# A nanobody against a Bacteroidota sorting domain

The target is a secretion system C-terminal sorting domain-containing protein from Bacteroidota, and the sequence used here may be just one domain of it.

Target sequence: MLHVFPNPANQYVVNAYKLDKEGELSIVSQDGRIVHTQIINPGQNQVVVRVNYLTSGIYVARMVEGKKVHSTKFTVK

The binder is a nanobody (VHH) of 115 residues.

Starting design: QVQLQESGGGLVQAGGSLRLSCAASGSISSYYLMTWYRQAPGKQREWVATMNSGGYTNYASSVEGRFTLSRDNAKNTVYLQMNSLKPEDTAVYYCNLNQGRGRYWGQGTQVTVSS

This is the structural model for those sequences.
């Protein structure tokens, strides 16, 4: 489970998630570049990522937990 | 292709400061993310801060306002300035470079904050 809000985002995107073990959250641009990455842990249910430096457009929030991958799109204004 | 070397760890009293360095050598892309993580014994690995190749930074809430990323492009080195250190900052600190086609880890540097 991975939800992102607000959508569209301008300053921040909140990534609400549920994990059973250590995972990795990435923000990926339309051209496939990873513009942010961090480890995320099951002890937290959400992380806030600053996005105000990103160009406007469509991005993918991607959460990887072992072999499991969850993705959701969002727009940066 | 890329080697990372952390340095600057040590023992410091609470309220003190340390500056960690992550020096990179080898073939470094124009697009990269340099990230600091930390892990204390018996605890989960924790994200600390990330800087992209354009110099933009994100920090974990637990360190924001106390820790600052900077870099020296001539030396291919990213620094983590750690101020107002607390015992809960005690951990091995690792740097990580992600440049799309490769991910590279340093071996870590110990930071110990005594009360």
């Amino acid at each position: 489970m991975l939800h992102v809000f607000p959508n569209p985002a301008n300053q921040y995107v909140v990534n609400a998630y549920k994990l059973d073990k250590e995972g990795e959250l990435s923000i990926v641009s339309q051209d496939g570049r990873i513009v942010h990455t961090q480890i995320i842990n099951p002890g937290q249910n959400q992380v806030v990522v600053r996005v105000n430096y990103l160009t406007s457009g469509i991005y993918v929030a991607r959460m990887v937990e072992g072999k499991k991958v969850h993705s959701t799109k969002f727009t940066v204004k | 292709q890329v080697q990372l070397q952390e340095s600057g760890g040590g023992l410091v009293q609470a309220g003190g400061s340390l500056r960690l360095s992550c020096a990179a050598s080898g073939s470094i892309s124009s697009y990269y993310l340099m990230t600091w993580y930390r892990q204390a014994p018996g605890k989960q690995r924790e994200w600390v801060a990330t800087m992209n190749s354009g110099g933009y930074t994100n920090y974990a809430s637990s360190v924001e306002g106390r820790f600052t990323l900077s870099r020296d492009n001539a030396k291919n080195t990213v620094y983590l300035q750690m101020n107002s250190l607390k015992p809960e900052d005690t951990a091995v600190y690792y740097c990580n470079l992600n440049q799309g086609r490769g991910r590279y880890w340093g071996q870590g540097t110990q930071v110990t904050v005594s009360s």

The site centres on the target strand from V35 to I39, with R33, I34, N41 and P42 in the flanking loops. E22, E24 and S26 lie to one side, and V49, R50, N52 and Y53 to the other. Residues are numbered sequentially along each chain, without an antibody numbering scheme. Every structure and every change in binding described here comes from computation, not measurement.

## N98T

The N98T swap, in the binder's CDR3, makes computed binding go up. The asparagine only grazes target I34, while threonine brushes both I34 and T37. Elsewhere, binder Y37 gains a hydrogen bond to the backbone of target I39, and binder W105 settles against the same residue. The less polar side chain may let the framework sit more snugly on the strand. T98 is carried forward.

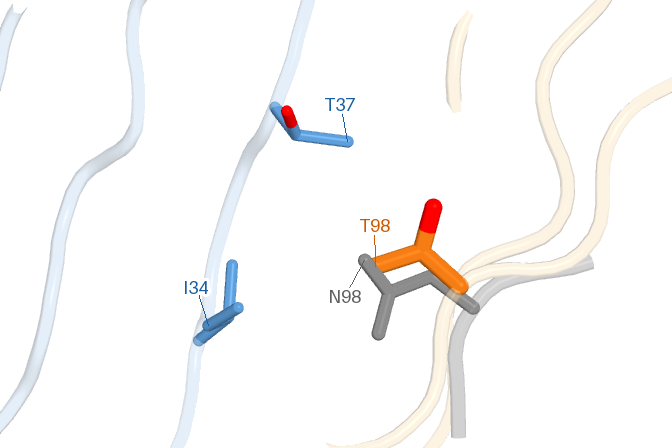
N98T beside target I34 and T37, with the old side chain in gray, the new one in orange and target residues in blue. The close-ups each come from a single predicted structure, whose polar contacts are dashed; some don't hold up in repeat predictions, and the text doesn't count them.

## N58Y

With N58Y, in CDR2, the variant is expected to be a much weaker binder. Binder N58 rests on target H36 and R50 and hydrogen-bonds to the R50 backbone. The tyrosine variant has no reliable pose, so its contacts are unknown. A rigid ring probably cannot stand in for the amide here, and N58 stays.

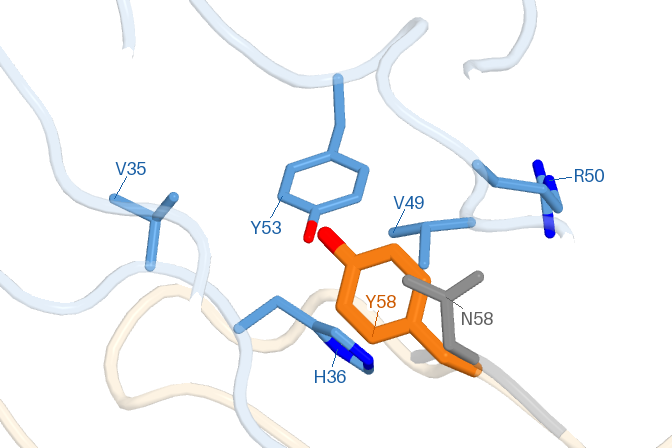
N58Y laid onto the earlier design's pose, with target V35, H36, V49, R50 and Y53.

## Y56W

The modelled interaction gets far weaker with Y56W, also in CDR2. Binder Y56 lies against target Y53, and with tryptophan the complex cannot be placed with confidence. The larger ring may fit this spot less well, though no contacts are available to confirm that. The swap is dropped.

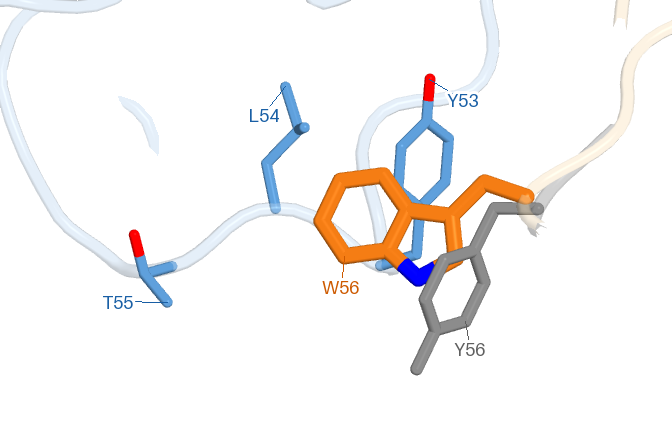
Y56W laid onto the earlier design's pose, near target Y53, L54 and T55.

## T98V

T98V leaves computed binding about where it is. Valine has threonine's shape with a methyl in place of the hydroxyl, and it trades light touches on target I34 and T37 for firmer contact with T37. The hydroxyl therefore seems dispensable, but removing it gains nothing, so T98 remains.

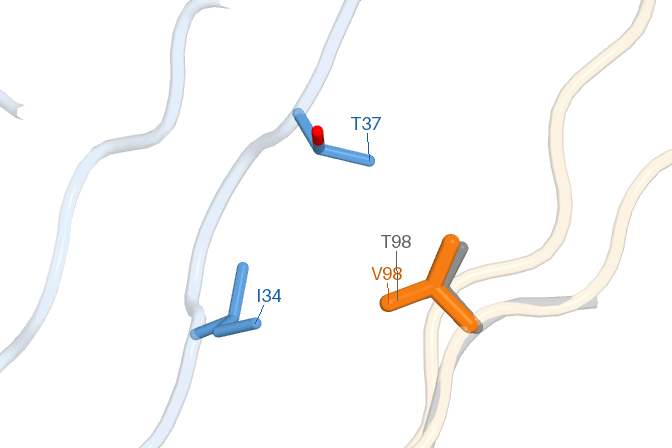
T98V next to target I34 and T37.

## Y31R

Swapping Y31R in CDR1 gives a predicted binder on a par with the best design so far. The tyrosine leans on target R33 and hydrogen-bonds to it. Arginine keeps the packing, loses the hydrogen bond and brings two positive charges close together. The contacts do not explain why this costs so little. Y31 stays.

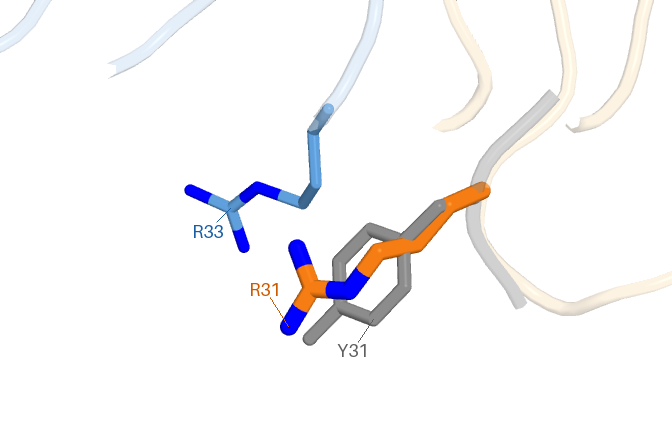
Y31R alongside target R33.

## L33R

Computed binding drops sharply with L33R, in CDR1. The binder's leucine lies along the central target strand, touching I34, V35, H36 and T37, and the arginine variant finds no dependable pose. A long, charged side chain is probably hard to bury where a compact hydrophobic one fits. L33 is kept.

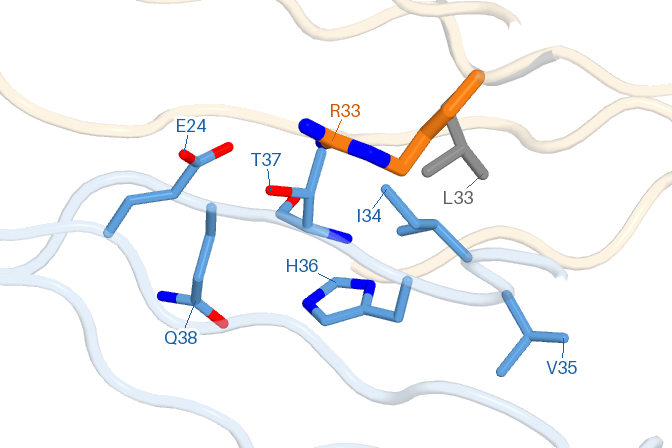
L33R laid onto the earlier design's pose, with target E24 and I34 to Q38.

## N58W

N58W makes a far poorer predicted binder. As with tyrosine, no credible pose emerges to replace the one in which binder N58 meets target H36 and the R50 backbone. Both results suggest that this position has little room for an aromatic ring, and the swap is discarded.

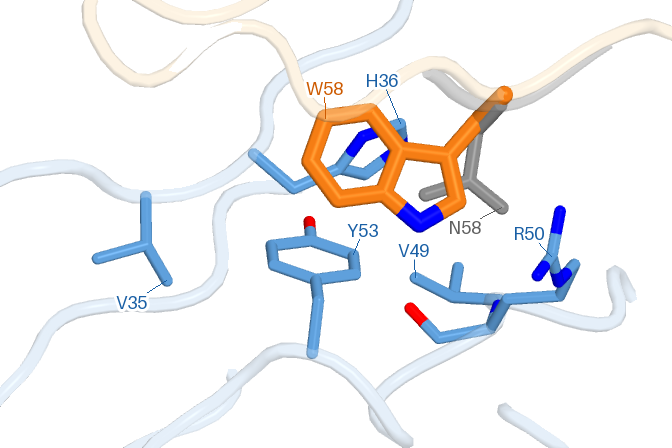
N58W laid onto the earlier design's pose, among target V35, H36, V49, R50 and Y53.

## N58Q

With N58Q, the modelled interaction gets stronger. Glutamine keeps the packing on target R50 and the hydrogen bond to its backbone, but leaves H36. Binder Y56 gains a hydrogen bond to target N52 and binder Y31 reaches target V35, while binder T50 loses its hydrogen bond to the target T37 backbone. The extra methylene plausibly lets the binder shift while the amide holds on. Q58 joins T98 in the best design so far.

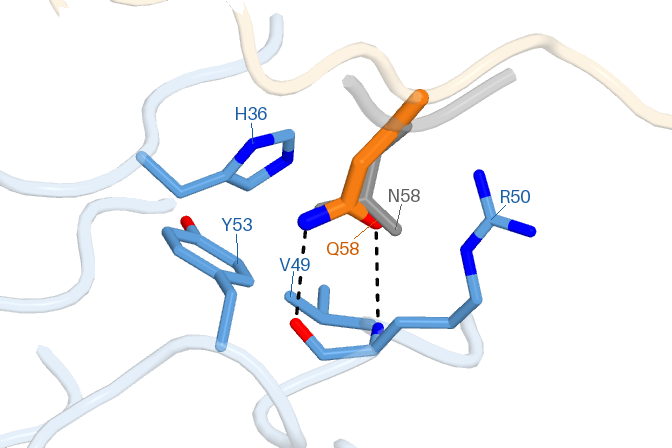
N58Q with target H36, V49, R50 and Y53.

## T98M

Computed binding is essentially unchanged by T98M. Methionine presses on target I34 and T37, which threonine only skims. However, binder Y31 loses target V35 and binder L33 loses target T37, so gains and losses may cancel. Threonine is retained.

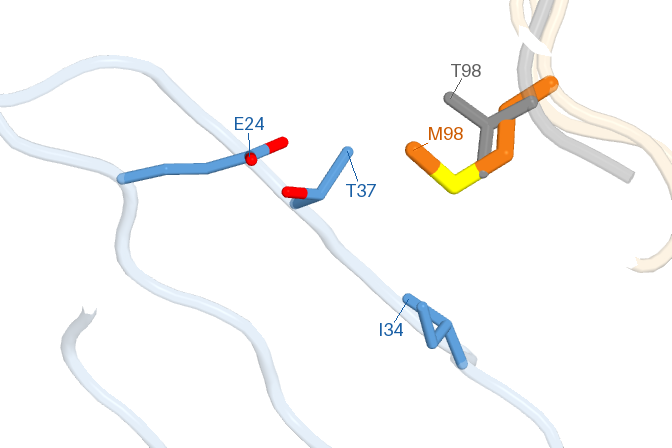
T98M near target E24, I34 and T37.

## Y32N

The CDR1 swap Y32N is expected to give a much weaker binder. Binder Y32 makes no lasting contact with the target, yet the asparagine variant has no trustworthy pose. Contacts cannot account for this. The ring may support the loop that presents its neighbours Y31 and L33, and it stays.

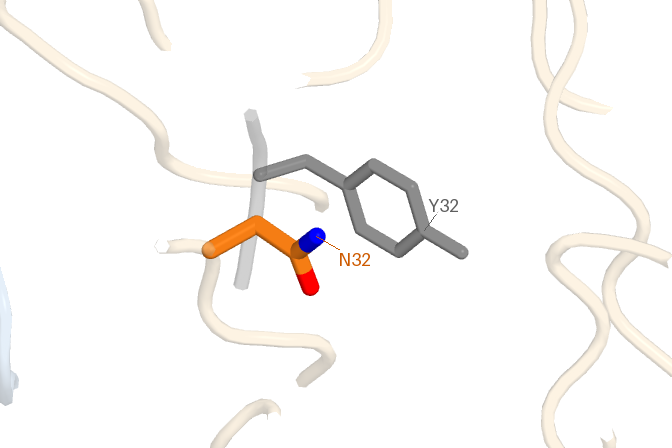
Y32N, with no target residue close enough to be drawn.

## Y31I

Computed binding goes down with Y31I. In the best design so far, the tyrosine touches target R33 and V35, whereas isoleucine meets only R33. A shorter, wholly nonpolar side chain may be a poorer partner for the target's long, charged arginine. The swap is not kept.

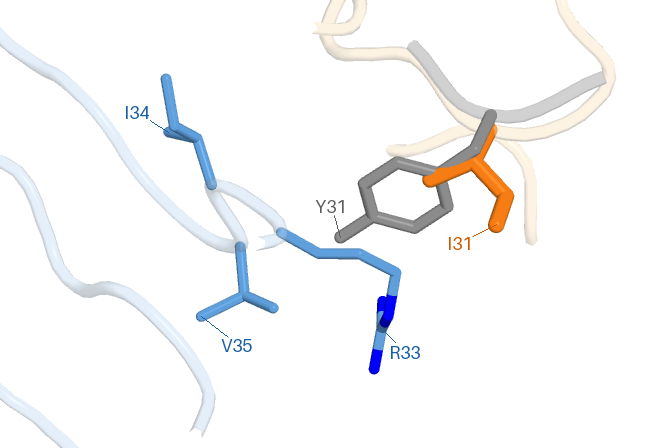
Y31I beside target R33, I34 and V35.

## Y56T

Y56T makes the modelled interaction much weaker. Threonine still touches target Y53 but lacks the tyrosine's hydrogen bond to target N52, and binder Y31 slips off target V35. Its hydroxyl probably sits too close to the backbone to reach N52, and it offers Y53 less surface than a ring does. Y56 remains.

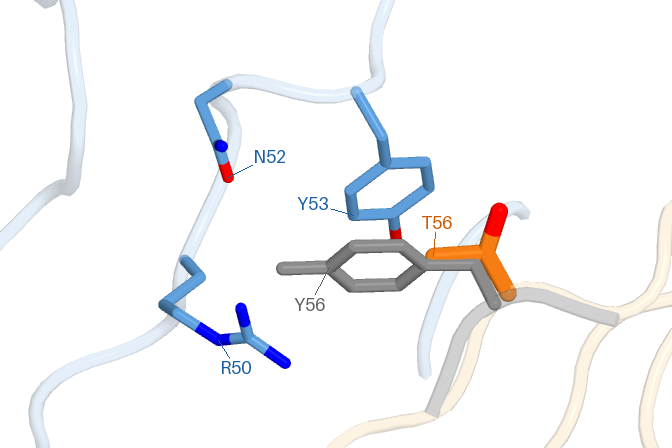
Y56T with target R50, N52 and Y53.

## Y31R with Q58 in place

On the design that now carries Q58, Y31R gives a better predicted binder. Arginine lies against target R33 despite their like charges, and it gives up the tyrosine's contact with target V35. Those contacts do not explain the gain. One possibility is that the tyrosine, no longer hydrogen-bonded to R33, is now cheaper to replace. Only N58Q separates this test from the earlier, neutral one, so the swap's value appears to depend on its background. R31 is carried forward.

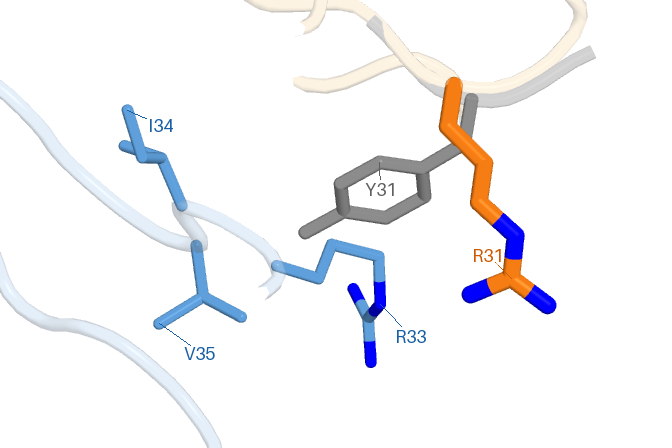
Y31R near target R33, I34 and V35.

## Y56W with Q58 and R31 in place

In this background Y56W lowers computed binding, though less steeply than before. Tryptophan keeps contact with target Y53 but loses the hydrogen bond to target N52. Together with the threonine result, this suggests that tyrosine suits the spot by pairing a moderately sized ring with a hydroxyl at its tip. The tyrosine is kept.

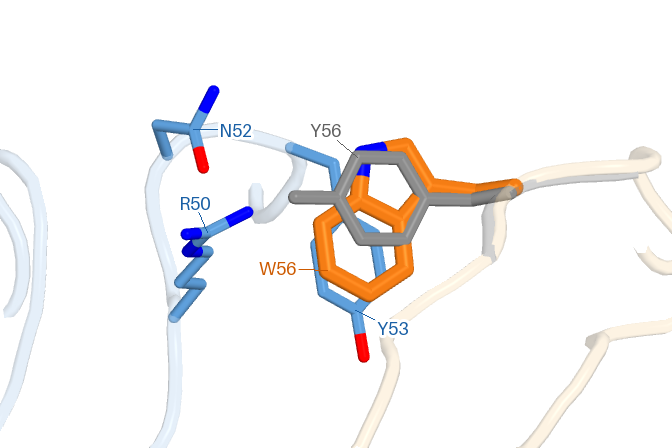
Y56W among target R50, N52 and Y53.

## R103K

The R103K variant, changed in CDR3, is expected to be a weaker binder. Lysine still forms the salt bridge with target E24, but binder T98 loses its contact with target T37. Charge alone seems insufficient, and arginine's broader guanidinium group may hold the loop in a better position. R103 stays.

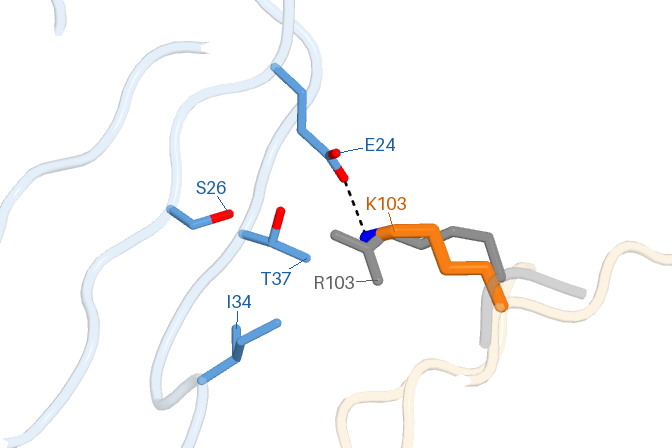
R103K with target E24, S26, I34 and T37.

## T50V

T50V, in CDR2, yields a poorer predicted binder. The binder's threonine lightly touches target H36 and T37, while valine grazes only H36, and binder W47 loses its own contact with H36. Since the two side chains are so alike in shape, the hydroxyl probably matters beside this polar part of the strand. T50 is retained.

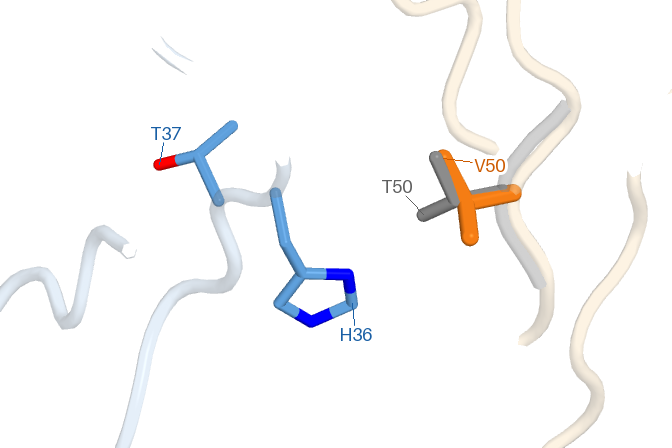
T50V next to target H36 and T37.

## The final design

The best design overall carries Y31R, N58Q and N98T. It is expected to be a much stronger binder than the starting design, and its interface is predicted with confidence.

Final sequence: QVQLQESGGGLVQAGGSLRLSCAASGSISSRYLMTWYRQAPGKQREWVATMNSGGYTQYASSVEGRFTLSRDNAKNTVYLQMNSLKPEDTAVYYCNLTQGRGRYWGQGTQVTVSS

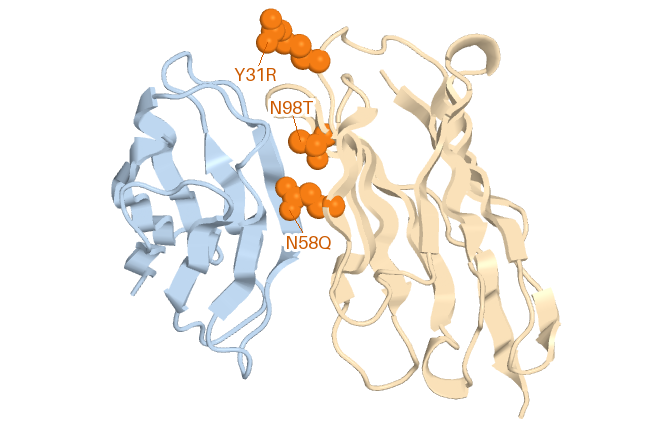
The whole final complex, with the target in pale blue, the binder in pale orange and the side chains that differ from the start as orange spheres.

## What this target wants

The predictions favor a binder that covers the central strand with hydrophobic and aromatic side chains. Binder L33 lies on target V35, H36 and T37, W47 on H36 and Q38, and Y37 and W105 on I39. Polar contacts add to this: binder R45 pairs with target E22, and binder Y37, Q44 and R45 form hydrogen bonds along the stretch from target I39 to P42. These framework residues are never swapped, so their role rests on the modelled contacts alone.

In CDR2, the predictions favor an amide at 58 to meet the target R50 backbone, with glutamine ahead of asparagine. They also favor tyrosine at 56 for target N52 and Y53, and threonine over valine at 50. In CDR3, arginine at 103 suits target E24 better than lysine does, while position 98 takes threonine, valine or methionine about equally. Arginine at 31 is preferred once Q58 is present, even beside target R33.

The swaps to avoid, as computed, are aromatic rings at 58, arginine at 33, tryptophan or threonine at 56, and isoleucine at 31. Binder Y32 is also best left in place, although it has no steady contact with the target.